Substitutions in a minibinder against a Mut7-C RNAse domain-containing protein

The target is a Mut7-C RNAse domain-containing protein from Hydrogenimonas.

Target sequence: MNIEIKFVCDVHLARVAKYLRMLGFDTYYRNDISDDEIVARCRFGRIGVTCDRRLHERAPGSIVLLRCEDAVKQVKRISAIFDLARYARPFRRSLCCNRELLSIKKEECFGSIPKETYRWLNGFRQCPKCGKIYWQGTHAKRMRKKVYELLGLSEKIVDQVLKRGQSGDP

Starting binder sequence: MIKLEIPAKNLEELKEKAKKAVEKKLGDPSYPYDYEGLEAIYQLGGVDYAYLEVERKNKKTKLYDEIRFKVKYLKQ

Computed backbone of the complex, before any changes:
């Protein structure tokens, strides 16, 4: 059974939303999202995430209450609660637009990426909304290290998750 | 944000009328629609509201712009 885990984040949790998207999860977030919209989207099947007890109490079975702490620890907690490593597909979703990234041919990137990147690298993906192109480079290595921190599991398990994110499978 | 008021007897009719209202406002019936927002009805002051998010390809940039409608659902 394929379960699609989707989130909606409190207006104050932009970095949590970014990290959940980095792990590949559809995470609704707007910098002007209201508590009413959060509750409504949770009733449609999203998992709400907040540090606000009053918001949590409006839908306690659907909204996770987090401690006010740094976002990496908050996502690590979420990862443990929902076993995110089982479902994560890192780097398959745009951080800013919350859109699934589309594989694109290297030739389509010409002129839009650094020449050394074009010359030596492959595996390009693009956000269909904003057009940003993603690839495996030095920045991607720092993002991969972040995935280990966010999942908080053994290196062997997280390596398997990272391989799943790199595959071409849907 | 564009505001719409839609009388409808159920969610299915709301979706159909919302699509037609968007097409009338924007003049392009091929927009992708995010119906999750329209199904996530919330109540404010005894009145039902929802959001409808439509993405439209910008002919200048050739990227998608998000256009957001606040829908007042007049349940019949």
């Amino acid at each position: 059974m394929n379960i699609e885990i989707k989130f909606v984040c409190d207006v104050h949790l932009a970095r949590v939303a970014k990290y959940l998207r980095m792990l590949g999860f559809d995470t609704y977030y707007r910098n002007d999202i209201s508590d009413d919209e959060i509750v409504a989207r949770c009733r449609f099947g999203r998992i709400g995430v907040t540090c606000d007890r009053r918001l949590h109490e409006r839908a306690p079975g659907s909204i996770v209450l987090l401690r006010c702490e740094d976002a990496v620890k908050q996502v690590k907690r979420i990862s443990a609660i929902f076993d995110l490593a089982r479902y994560a597909r890192p780097f398959r979703r745009s951080l800013c637009c919350n859109r699934e990234l589309l594989s694109i041919k290297k030739e389509e990137c010409f002129g839009s990426i650094p020449k050394e990147t074009y010359r030596w690298l492959n595996g390009f993906r693009q956000c269909p909304k904003c057009g940003k192109i993603y690839w495996q480079g030095t920045h991607a290595k720092r993002m991969r290290k972040k995935v280990y921190e966010l999942l908080g599991l053994s290196e062997k398990i997280v390596d398997q998750v990272l391989k799943r994110g790199q595959s071409g499978d849907p | 944000m564009i505001k719409l008021e839609i009388p409808a007897k159920n969610l299915e009719e709301l979706k159909e009328k919302a699509k037609k209202a968007v097409e009338k406002k924007l003049g392009d019936p091929s927009y992708p629609y995010d119906y999750e927002g329209l199904e996530a009805i919330y109540q404010l002051g005894g009145v039902d509201y929802a959001y409808l998010e439509v993405e439209r390809k910008n002919k200048k940039t050739k990227l998608y712009d998000e256009i957001r409608f606040k829908v007042k659902y007049l349940k019949q």

All structures and binding effects described here come from computed models of the complex, not from measurements.

What does E53D, in the binder's second strand, do to the starting design? The modelled interaction gets stronger. E53 hydrogen-bonds to the target's Y28 and packs against it, whereas the shorter aspartate only grazes target Y28 and R30. Those diminished contacts do not explain the gain. This variant becomes the best design so far.

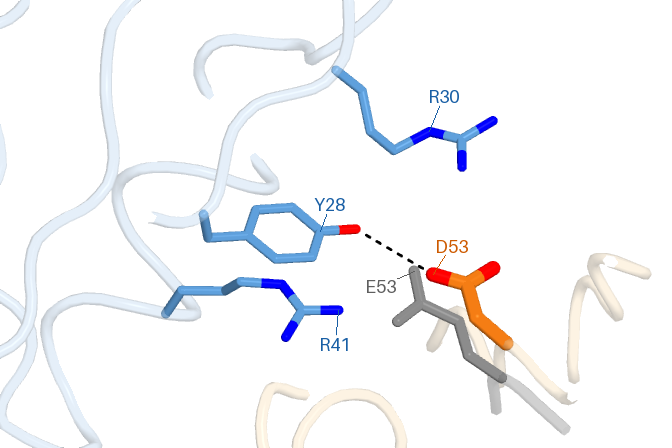
E53D beside target Y28, R30 and R41, with the old side chain gray, the new one orange and target residues blue. Here and below, any dashes link polar atoms that lie close in one sampled model; only those that persist from model to model count as bonds in the text.

How does P32D, in a binder loop, compare? It is expected to be a much weaker binder, and is dropped. The proline has no consistent contact with the target, yet the variant cannot be placed reliably in the complex. The contacts offer no explanation.

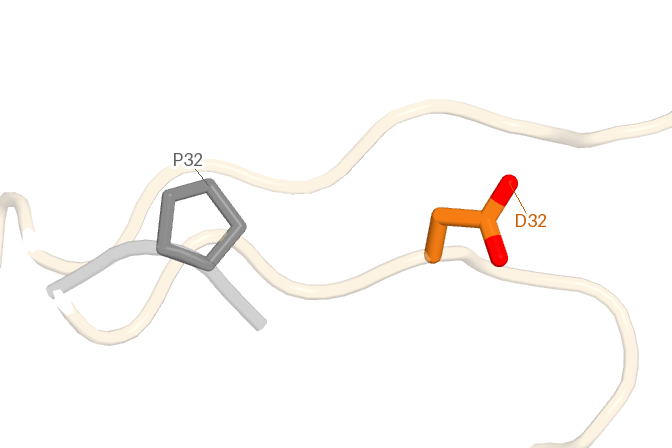
P32D overlaid on the earlier design's pose, with no target residue near enough to draw.

What follows from E55W, in the second strand? The modelled interaction weakens, so E55 stays. The glutamate forms salt bridges with the target's R99 and K129, while the tryptophan variant has no dependable pose. A bulky, neutral ring is probably a poor replacement for an acid beside two positive charges.

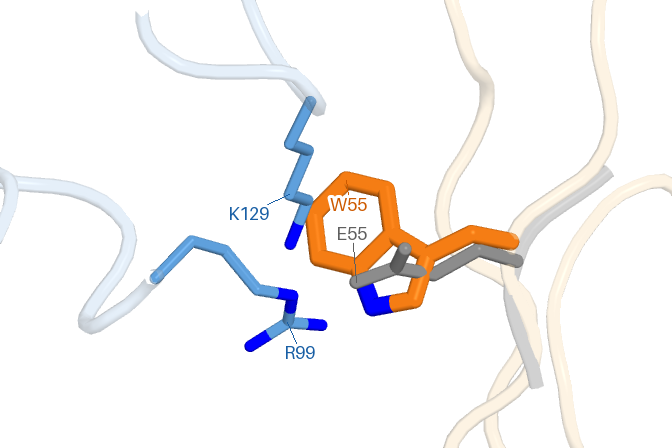
E55W overlaid on the earlier design's pose, near target R99 and K129.

What happens when A40W and I41N, in the second helix, are combined with D53E? The modelled interaction gets much weaker, and none is kept. Binder A40 nestles against the target's A40, R41 and F44, while binder I41 and D53 make only glancing contacts. The variant's placement is uncertain. Tryptophan may crowd the alanine's space, but the three effects cannot be separated.

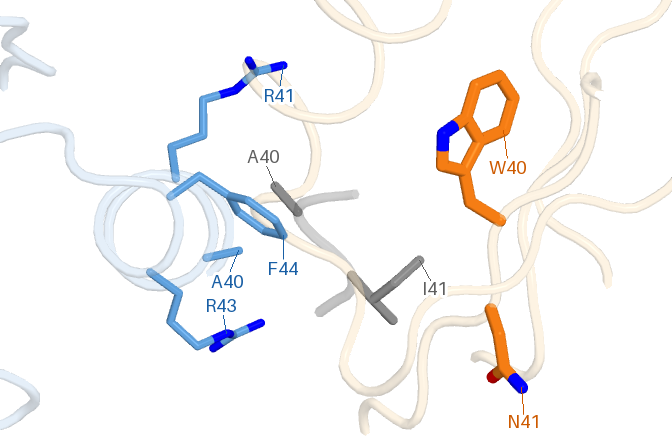
A40W and I41N overlaid on the earlier design's pose, near target A40, R41, R43 and F44.

What about I41M alone? This variant is expected to be a much stronger binder and becomes the best design so far. Isoleucine just brushes the target's A40, but methionine packs against target D36, E37 and A40. Its longer, flexible, unbranched side chain probably reaches along the target helix in a way isoleucine cannot.

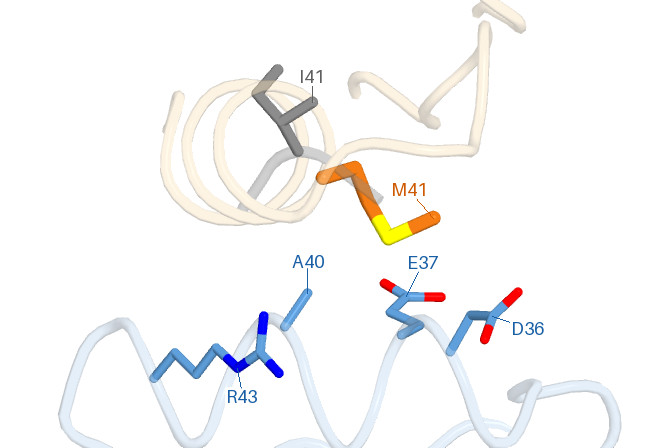
I41M beside target D36, E37, A40 and R43.

How does the binder respond to Y51N, in its second strand? The modelled interaction gets weaker, and Y51 is retained. In the best design so far, the tyrosine has no lasting target contact. Asparagine packs against the target's E37 and hydrogen-bonds to it, including through the backbone. Elsewhere, binder Q43 gains packing with target F44 and binder D53 a hydrogen bond to target Y28. However, binder L44 loses its packing against target D36, and binder D48 comes near that same acid. Repulsion and lost packing may outweigh the new bonds.

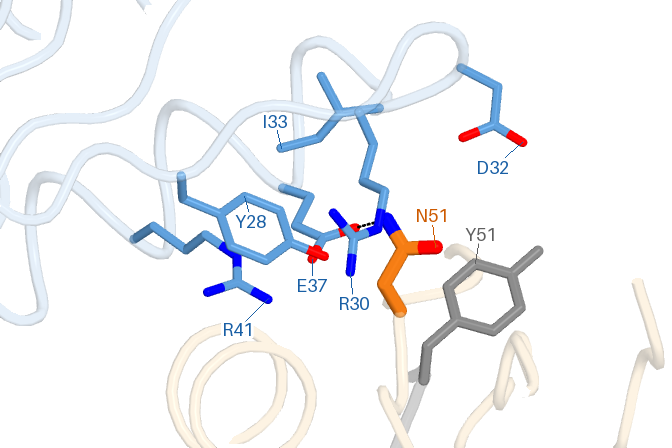
Y51N with nearby target residues, including Y28, R30, E37 and R41.

What is the joint effect of A40L, E55N and, in the third strand, R68W? A much weaker binder is expected, and all three are discarded. They replace the small alanine against the target helix, the glutamate paired with target R99, and the arginine touching target Y28 and R30. No reliable pose emerges, and any of the three could be responsible.

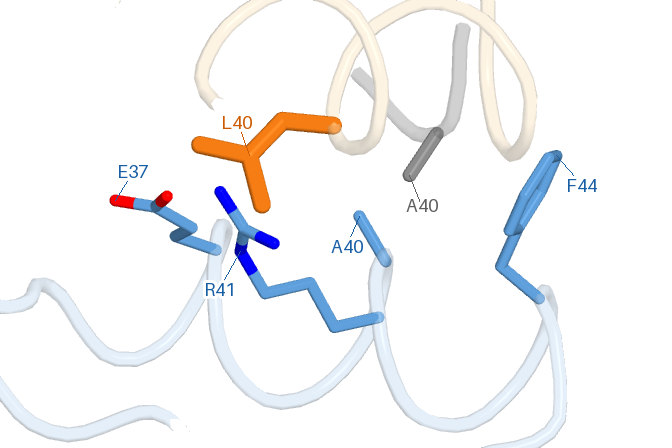
A40L overlaid on the earlier design's pose, near target E37, A40, R41 and F44.

Where does E36D, in the second helix, lead? The modelled interaction becomes much weaker, so E36 remains. The glutamate makes salt bridges with the target's R41 and R46 and packs against its F44 and R46. Aspartate keeps only the F44 contact. The charge is the same, but a side chain one carbon shorter apparently cannot reach the arginines.

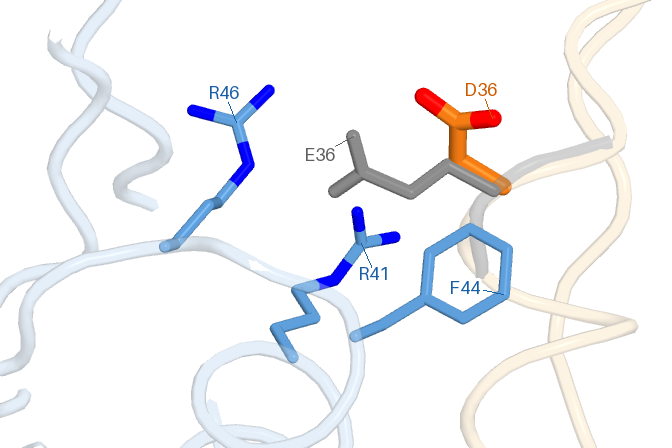
E36D beside target R41, F44 and R46.

What does R68L do? The variant is expected to be a much weaker binder and is set aside. Binder R68 hydrogen-bonds to the target's Y28 and packs against its R30, despite the two arginines sharing a charge. With leucine, the binder's position becomes uncertain. Leucine is shorter and has no side-chain hydrogen-bonding group, which may account for the loss.

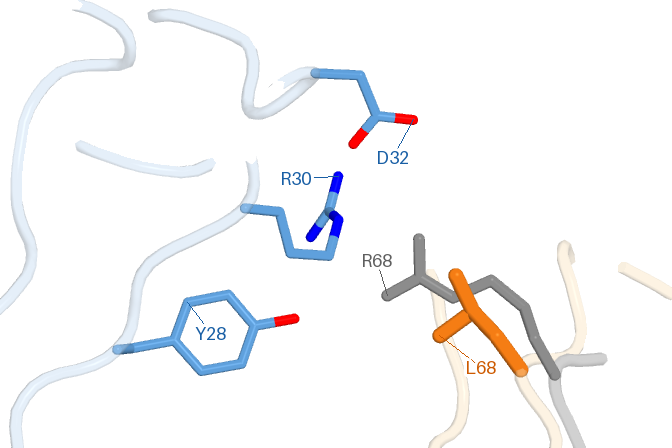
R68L beside target Y28, R30 and D32.

And R68N, with a polar side chain at that position? The modelled interaction again gets much weaker, and R68 stays. Asparagine hydrogen-bonds to the target's R30, but lacks arginine's packing there and its bond to target Y28. Binder D53 picks up a hydrogen bond to Y28, while binder L44 loses contact with target D36. Polarity alone seems insufficient without arginine's reach.

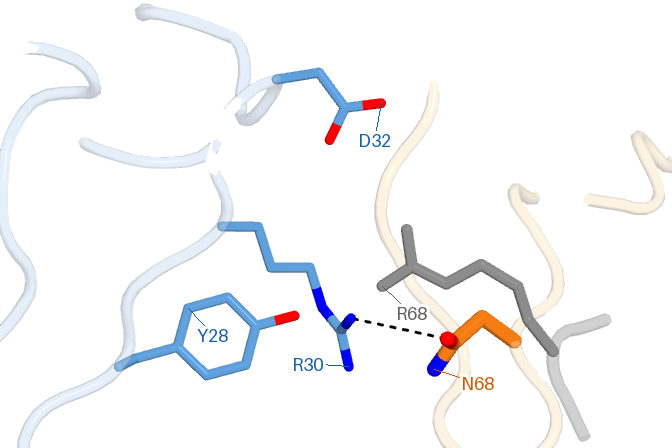
R68N beside target Y28, R30 and D32.

How does M41Y fare? It is expected to be a much weaker binder, so methionine is kept. Of the target's D36, E37 and A40, which methionine covers, tyrosine packs against only E37. Binder L63 also loses its contact with target G131, and binder R68 comes close to the like-charged target R41. The rigid ring may fit poorly and shift the binder.

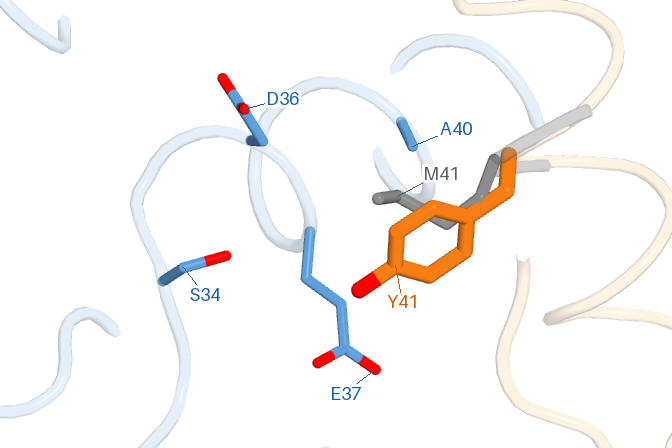
M41Y beside target S34, D36, E37 and A40.

What comes of reversing a charge with R68E? The modelled interaction is much weaker, and the substitution is dropped. Glutamate might in principle pair with the target's R30, but the variant has no trustworthy pose. Together with leucine and asparagine, this suggests that arginine's length and flat, hydrogen-bonding tip matter more than the nearby like charge.

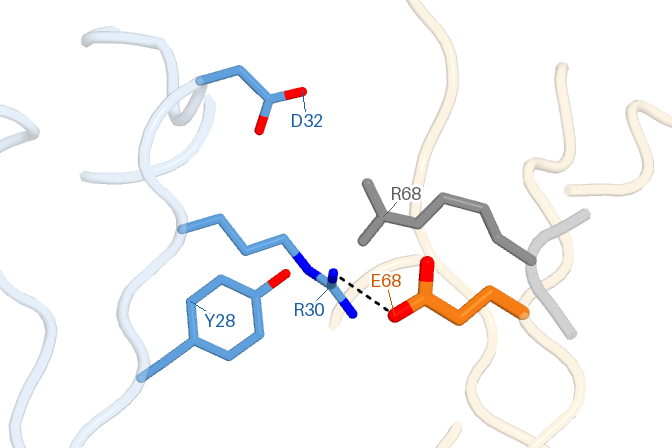
R68E beside target Y28, R30 and D32.

What results from combining P32D with E39M in the second helix and Y73F in the third strand? The modelled interaction gets stronger, and this becomes the best design so far. Methionine packs against the target's F44, as glutamate did, and a nonpolar side chain may suit that ring better. Binder positions 32 and 73 have no consistent target contact before or after. No single substitution can be credited. P32D alone gave a much weaker modelled interaction in an earlier design, so its effect may depend on the rest of the sequence.

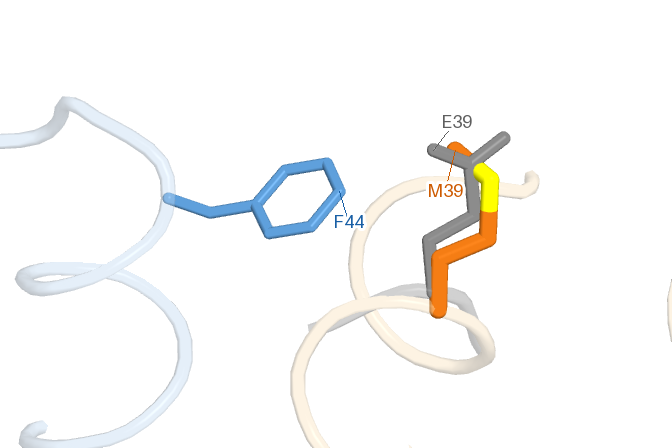
E39M beside target F44.

How do A40V and Q43D, both in the second helix, behave together with E55M? This variant is expected to be a much weaker binder and is not kept. Binder A40 sits against the target's A40 and F44, binder Q43 skims F44, and binder E55 pairs with target R99 and K129. The variant cannot be positioned with confidence. Added bulk at 40 and lost charge at 55 are plausible causes, but neither is isolated.

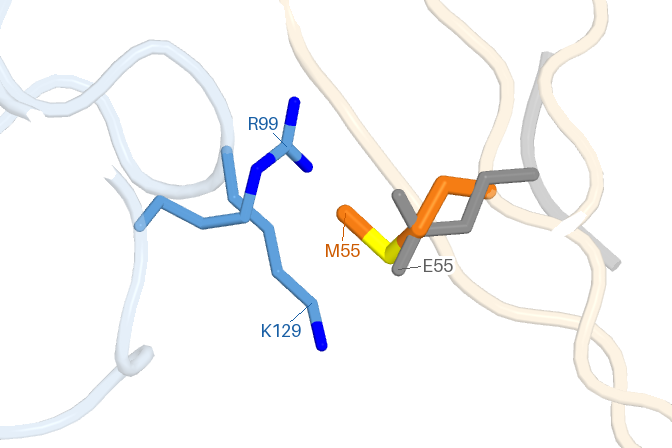
E55M overlaid on the earlier design's pose, near target R99 and K129.

What does D53E do on its own? The modelled interaction is essentially unchanged, and D53 stays. Aspartate scarcely reaches the target's Y28 and R30, whereas glutamate packs against both, hydrogen-bonds to Y28 and forms a salt bridge with R30. The extra contacts bring no clear benefit, and aspartate's earlier advantage is not evident in this sequence.

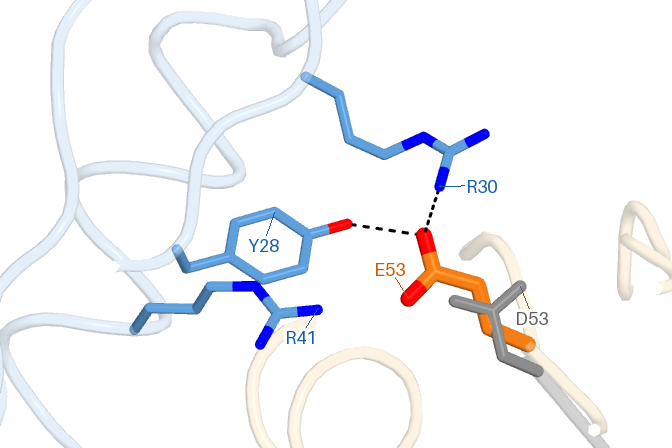
D53E beside target Y28, R30 and R41.

The best design overall carries P32D, E39M, I41M, E53D and Y73F. It has a confidently modelled interface and is expected to be a much stronger binder than the starting design.

Final binder sequence: MIKLEIPAKNLEELKEKAKKAVEKKLGDPSYDYDYEGLMAMYQLGGVDYAYLDVERKNKKTKLYDEIRFKVKFLKQ

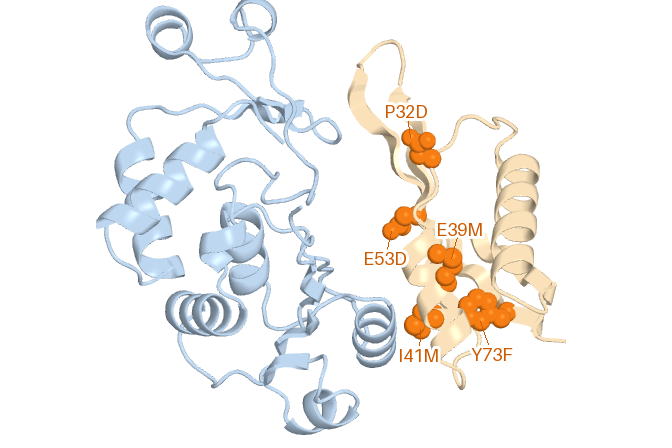
The final complex, with the target pale blue, the binder pale orange and side chains that differ from the start as orange spheres.

Against the target's helix, the predictions favor a flexible methionine at binder position 41, over isoleucine or tyrosine, to cover target D36, E37 and A40. They favor glutamate at binder position 36, long enough to reach target R41 and R46. Binder M39, A40 and L44 complete this patch. Larger residues at 40 fare badly, though they appear only alongside other substitutions.

Against the target's loops, the predictions favor an acid at binder position 55, facing target R99 and K129, and arginine at 68, beside target Y28 and R30. Either acid serves at 53 in the final sequence. Binder L63, Y64 and E66 also contact the target's P128 to G131 stretch, but no variant tests them. The models argue against shortening E36, replacing R68, removing the charge at 55, or assuming that extra hydrogen bonds, like those of Y51N, will strengthen the interaction.